# Design review of a minibinder against a Holdemania Hpt domain-containing protein

Target, the Hpt domain-containing protein from Holdemania: MLSVEQCYAQLQGDYADIIRRMRTDERVEKFLAMLVRDNSFDQLKTALQQEDYETAFRAAHTLKGVLLNLSLTAQAEVISELTEVLRKQQADEKIGPLFEQASAAYAELMAGIRELLEKNE

Starting binder: DEIEELKKLMEEVRELFQKIMDIFLKIIENNPKISDEEAYKYWKKLFRIFDSIMIILEEKIERLKKKQ

In silico complex, binder last:
């Protein structure tokens, strides 16, 4: 059975920080469940496909903020580089490679959280 | 200086937002009538407000850095 602490260790998050703020694993799990439902990554992906860089920037910035609020700092760093390129809200050659990096990291994040939440239901 | 004052303000905003999120979670826990979908909707709205404030402050810091 995967604990919240083990989940954070695997994701290179800061368990000490999140538990200090949320106090219980149960509260952390509820916020992680909200992250699984969050559509900011899908909005980012769709916006980039449509070359809507204003929407892409806002989605990336929101996702970064959510990850930081959950003390998923390693994951937030991956999205942060993409977010800063998108701040200009215009096409840039770096967007493609940075999005692929962010996409791979996000998939690992989602798999880890879903494993945690399925085992604790 | 002005950049440092804005960074302190950003930290104050982060601390306030974390307290709001803790209160929000307590409300959800104590109100089982609130569905997961409704909880997510309110959670997202709170993040959008926080995010907008942080973007404003971040942009101001960036402009000041370019003047230096």
């Amino acid at each position: 059975m995967l604990s919240v602490e083990q989940c954070y260790a695997q994701l290179q998050g800061d368990y000490a920080d999140i538990i200090r703020r949320m106090r219980t694993d149960e509260r952390v799990e509820k916020f992680l469940a909200m992250l699984v439902r969050d559509n900011s990554f899908d909005q980012l992906k769709t916006a980039l496909q449509q070359e809507d860089y204003e929407t892409a920037f806002r989605a990336a910035h929101t996702l970064k903020g959510v990850l930081l609020n959950l003390s998923l700092t390693a994951q937030a760093e991956v999205i942060s580089e993409l977010t800063e390129v998108l701040r200009k809200q215009q096409a840039d050659e770096k967007i493609g490679p940075l999005f692929e990096q962010a996409s791979a990291a996000y998939a690992e994040l989602m798999a880890g959280i879903r494993e945690l939440l399925e085992k604790n239901e | 200086d002005e950049i440092e004052e804005l960074k302190k303000l950003m930290e104050e905003v982060r601390e306030l937002f974390q307290k709001i999120m803790d209160i929000f979670l307590k409300i959800i826990e104590n109100n089982p009538k609130i569905s997961d979908e409704e909880a997510y909707k309110y959670w997202k709205k709170l993040f959008r407000i926080f995010d907008s404030i942080m973007i404003i402050l971040e942009e101001k810091i960036e402009r000041l850095k370019k003047k230096q």

All structures and outcomes described here are computed predictions, and none was checked by experiment.

## The central contacts

The first candidate, Glu37Phe/Phe47Tyr, was a far poorer predicted binder than the starting design, which remained the template for further substitutions. Binder Phe47 had rested against target Gly65, Val66 and Asn69, while Glu37 only grazed target Arg37. The candidate could not be placed reliably. An added hydroxyl may have crowded the surface around Gly65, but neither substitution was tried alone.

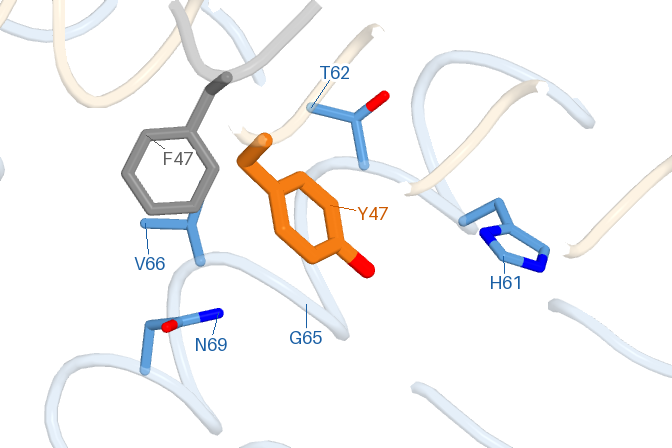
Phe47Tyr, with the old side chain gray, the new one orange, and target residues including Gly65, Val66 and Asn69 blue. These views use one predicted model apiece and draw its polar contacts as dashes; the description keeps to bonds found in a majority of the models.

Leu25Glu/Asp51Asn also gave a much poorer predicted binder. Binder Glu25 lay against target Arg27 and Phe31 as leucine had, putting a charge beside an aromatic ring. Binder Asn51 kept the hydrogen bond to target Thr62 but lost the one to His61. Either change could have been costly.

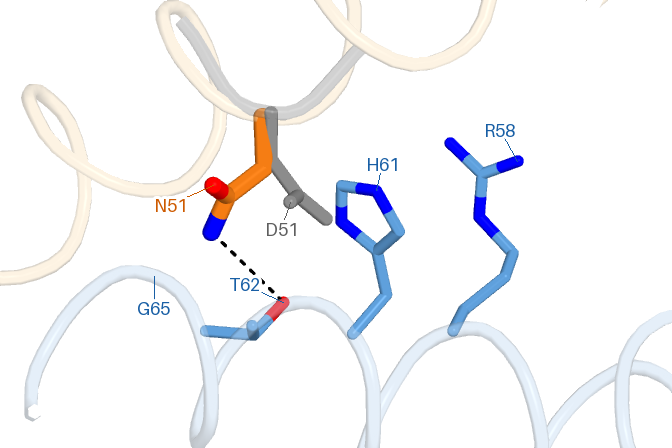
Asp51Asn with target Arg58, His61, Thr62 and Gly65.

With Met21Tyr, the design became a poorer predicted binder. The methionine had brushed target Phe31 and Asn69, whereas tyrosine brushed only Asn69, and binder Phe47 gained contact with target Thr62. These small shifts did not clearly explain the decline.

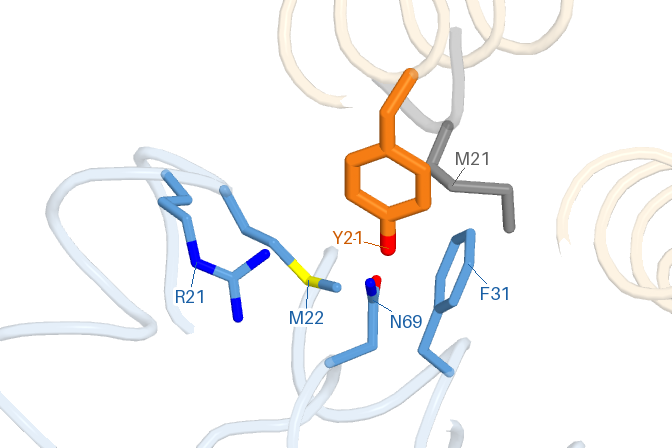
Met21Tyr with target Arg21, Met22, Phe31 and Asn69.

## The patch around target His61 and Arg87

Arg48Leu/Ile55His produced a poorer predicted binder. Binder Leu48 settled against target Thr62, replacing the arginine's faint contact with target Gln43. However, binder His55 merely skimmed target Arg87, where isoleucine had covered target Phe57 and His61. Hydrogen bonds from binder Asp51 to target Thr62 and from binder Glu58 to target His61 also disappeared, suggesting that the whole patch had loosened.

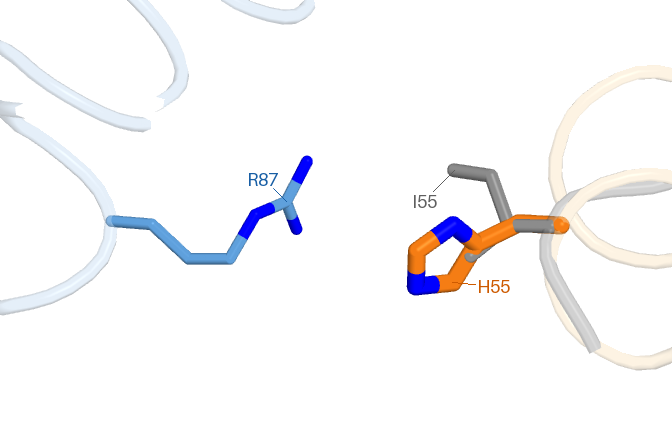
Ile55His with target Arg87, the old binder superimposed on the new pose.

The Glu58Ser candidate was likewise a poorer predicted binder. The glutamate had lain against target His61, hydrogen-bonded to it and formed a salt bridge with Arg87. Serine, short and neutral, made no lasting contact, which probably explained the result. Hydrogen bonds to target Ser40 and Thr62 were also lost, although binder Ala39 now reached target Phe31.

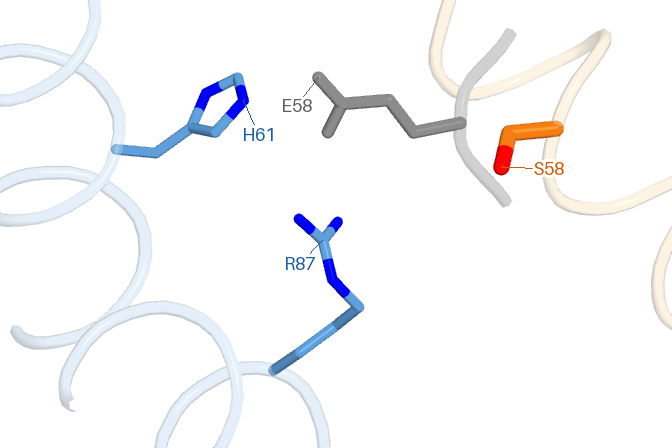
Glu58Ser with target His61 and Arg87.

## The surface around target Phe31 and Met34

A far poorer predicted binder came from Leu25Trp/Phe47His. It put a bulky ring where leucine had met target Arg27 and Phe31, and a smaller, polar ring where phenylalanine had covered target Gly65, Val66 and Asn69. No dependable pose emerged, so crowding and lost hydrophobic contact remained only possible causes.

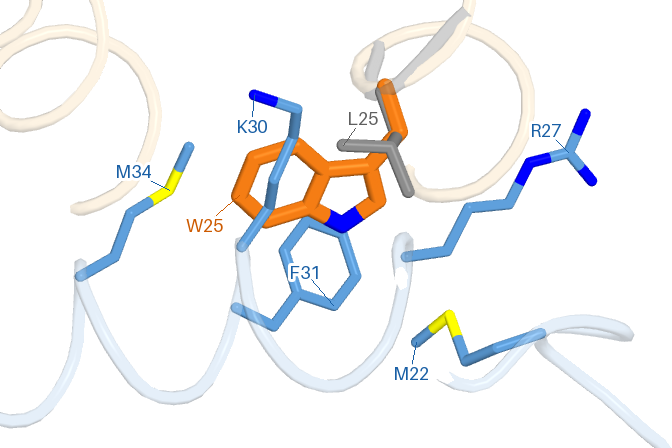
Leu25Trp overlaid on the template's pose, with target Met22, Arg27, Lys30, Phe31 and Met34.

Leu25Gln/Lys44Phe made the design a poorer predicted binder. Binder Gln25 had only glancing contact with target Met22, Arg27 and Phe31. Binder Phe44 reached target Met34 and Val66 but gave up the lysine's salt bridge to target Asp38 and hydrogen bond to Ser40, and binder Tyr40 no longer rested on Asp38. The new contacts, including binder Glu62 against target Arg87, apparently did not compensate.

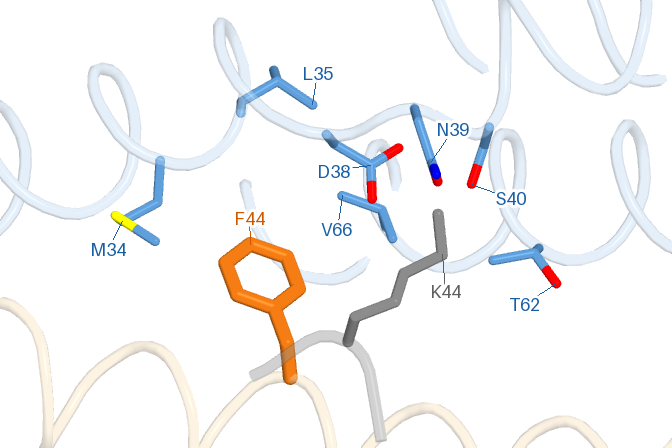
Lys44Phe with target residues including Met34, Asp38, Ser40 and Val66.

## The charged edges

Asp36Glu/Glu59Asp yielded a better predicted binder and became the template. Binder Asp36 had scarcely reached target Arg37, but glutamate, one carbon longer, formed a salt bridge with it. Binder position 59 went from no stable contact to a light touch on target Arg87. The bridge was a plausible contributor, though the substitutions were not separated.

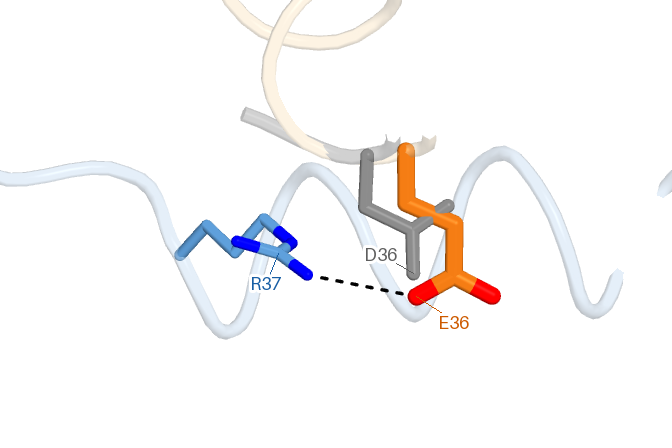
Asp36Glu with target Arg37.

Against this new template, Glu36Met was a much poorer predicted binder. Methionine lay against target Lys30 instead of pairing with Arg37, and binder Trp43 lost its packing against target Asp38. Because methionine is also long and flexible, this single substitution suggested that the negative charge mattered.

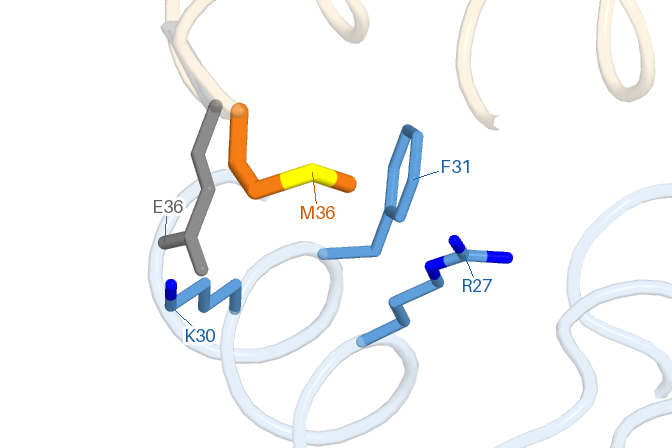
Glu36Met with target Arg27, Lys30 and Phe31, the old binder superimposed on the new pose.

Asp51Val/Glu58Arg resulted in a far poorer predicted binder, with no trustworthy placement on the target. Valine could not reproduce the hydrogen bond from binder Asp51 to target Thr62. Arginine reversed the charge that had engaged target His61 and Arg87, probably introducing repulsion.

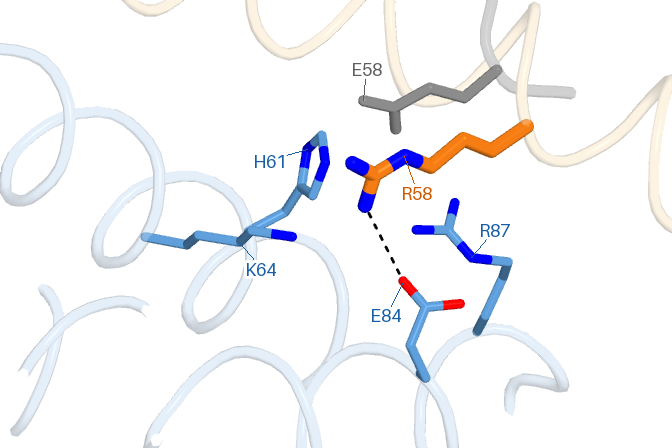
Glu58Arg with target His61, Lys64, Glu84 and Arg87.

## The hydrophobic face and its neighbours

Tyr40Met gave a better predicted binder and was carried forward in the template. Like tyrosine, methionine lay across target Met34, Arg37 and Asp38, though without the hydrogen bond to Asp38. On the first helix, binder Met21 gained contact with target Asn69, and binder Asp22 paired with target Arg21 and touched Met22. The flexible side chain may have let the binder settle differently, outweighing the lost contacts of binder Phe24 with target Phe31 and of binder Trp43 and Lys44 with target Asp38.

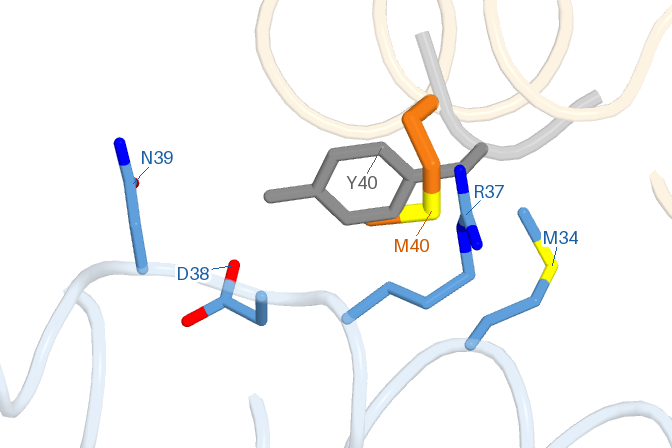
Tyr40Met with target Met34, Arg37, Asp38 and Asn39.

Next came Leu25Val/Glu58Lys, a much poorer predicted binder whose pose was uncertain. Valine may have been too short to reach target Met22 and Phe31 as leucine had. Lysine put a positive charge where glutamate had paired with target Arg87.

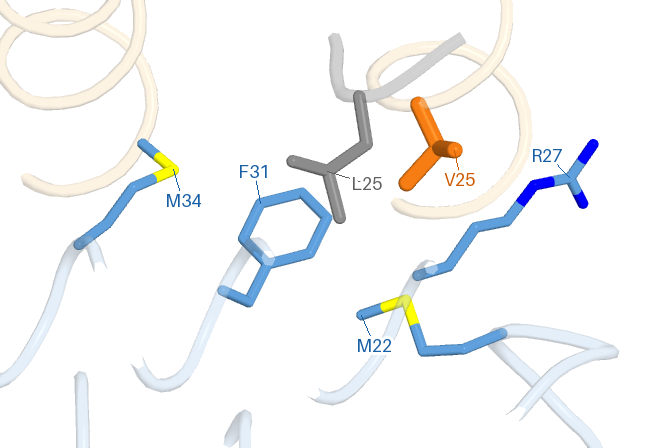
Leu25Val with target Met22, Arg27, Phe31 and Met34.

Met40Phe/Trp43Val was also a far poorer predicted binder. Binder Phe40 retained the methionine's contacts, but Val43 touched only target Met34, whereas tryptophan had also covered target Phe31 and Val66 and hydrogen-bonded to Asp38. Neighbouring contacts rearranged, with binder Phe47 reaching target Phe31. Losing the large indole ring seemed the likelier cause, although it was not isolated.

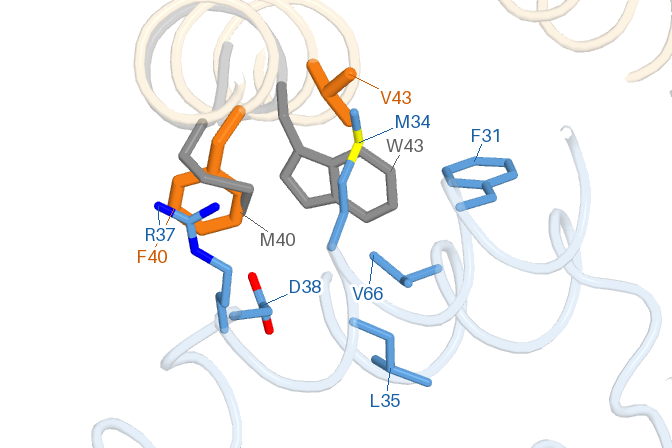
Met40Phe/Trp43Val with target residues including Phe31, Met34, Asp38 and Val66.

## The polar contacts with target His61 and Arg21

Glu58Tyr alone made a much poorer predicted binder. Tyrosine still leaned on target Arg87 but lost the salt bridge and the contacts with His61. Simply touching the arginine did not appear to replace a carboxylate.

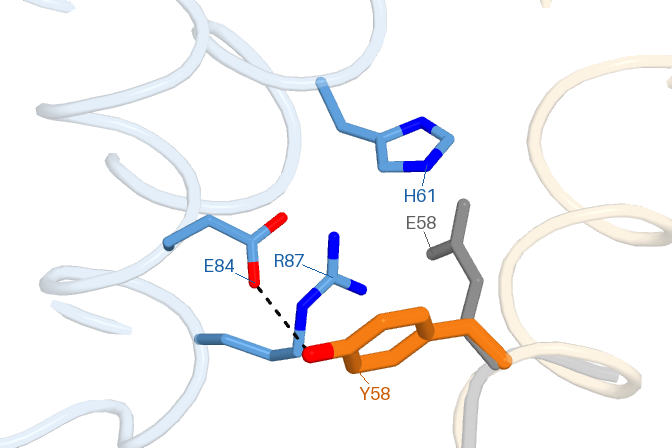
Glu58Tyr with target His61, Glu84 and Arg87.

With Lys44Gln/Asp51Ser, the design became a better predicted binder and took over as the template. Binder Gln44 preserved the lysine's hydrogen bond to target Asn39. Binder Ser51 kept the hydrogen bonds to target His61 and Thr62, although it no longer packed against His61. The contacts did not explain the gain, but neutral groups may have made the same bonds at a lower cost of shedding water.

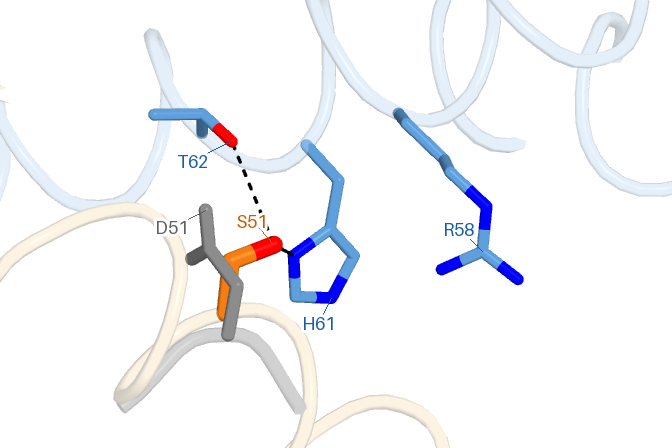
Asp51Ser with target Arg58, His61 and Thr62.

Gln18Arg was a comparable predicted binder, so the template kept glutamine. Both side chains rested against target Arg21. Arginine added a salt bridge to target Asp17 but brought its positive charge close to Arg21, and these effects may have cancelled.

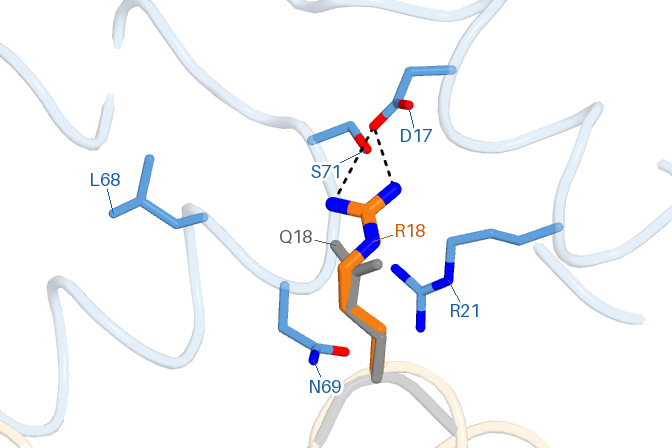
Gln18Arg with target residues including Asp17 and Arg21.

## The whole interface

The best design overall was: DEIEELKKLMEEVRELFQKIMDIFLKIIENNPKISEEEAMKYWQKLFRIFSSIMIILEDKIERLKKKQ

It carried Asp36Glu/Tyr40Met/Lys44Gln/Asp51Ser/Glu59Asp and was a far better predicted binder than the starting design, with a confidently modelled interface.

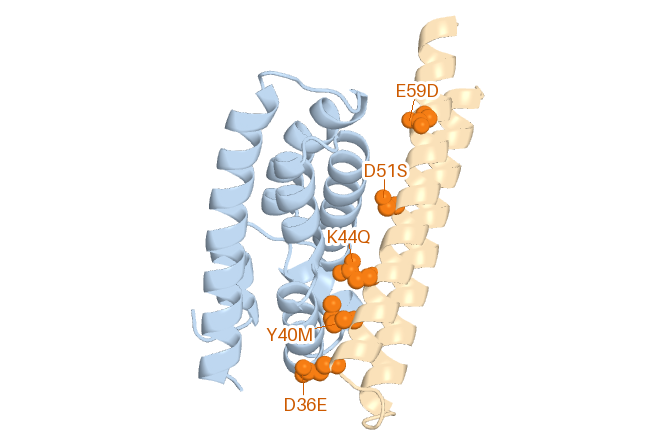
The final complex, with the target pale blue, the binder pale orange and the side chains that differ from the start as orange spheres.

The predictions favored a hydrophobic centre, with binder Leu25 on target Phe31, binder Trp43 across target Phe31, Met34 and Val66, and binder Phe47 over target Gly65, Val66 and Asn69. Every candidate altering these residues fared worse, though each carried a second substitution. Methionine was preferred to tyrosine at binder positions 21 and 40.

Around that centre, the predictions favored acidic side chains facing the target's arginines. The evidence was clearest for binder Glu36 with target Arg37 and binder Glu58 with target His61 and Arg87. Binder Asp22, Glu29 and Asp59 also formed salt bridges in the final model. Neutral hydrogen-bonding residues, Gln44 and Ser51, suited the binder as a pair, alongside Ile55 against target Phe57 and His61.

The changes to avoid, according to the predictions, were removing the negative charge at binder position 36 or 58, shrinking Trp43, resizing Leu25, and putting more polar side chains at positions 25, 47 or 55.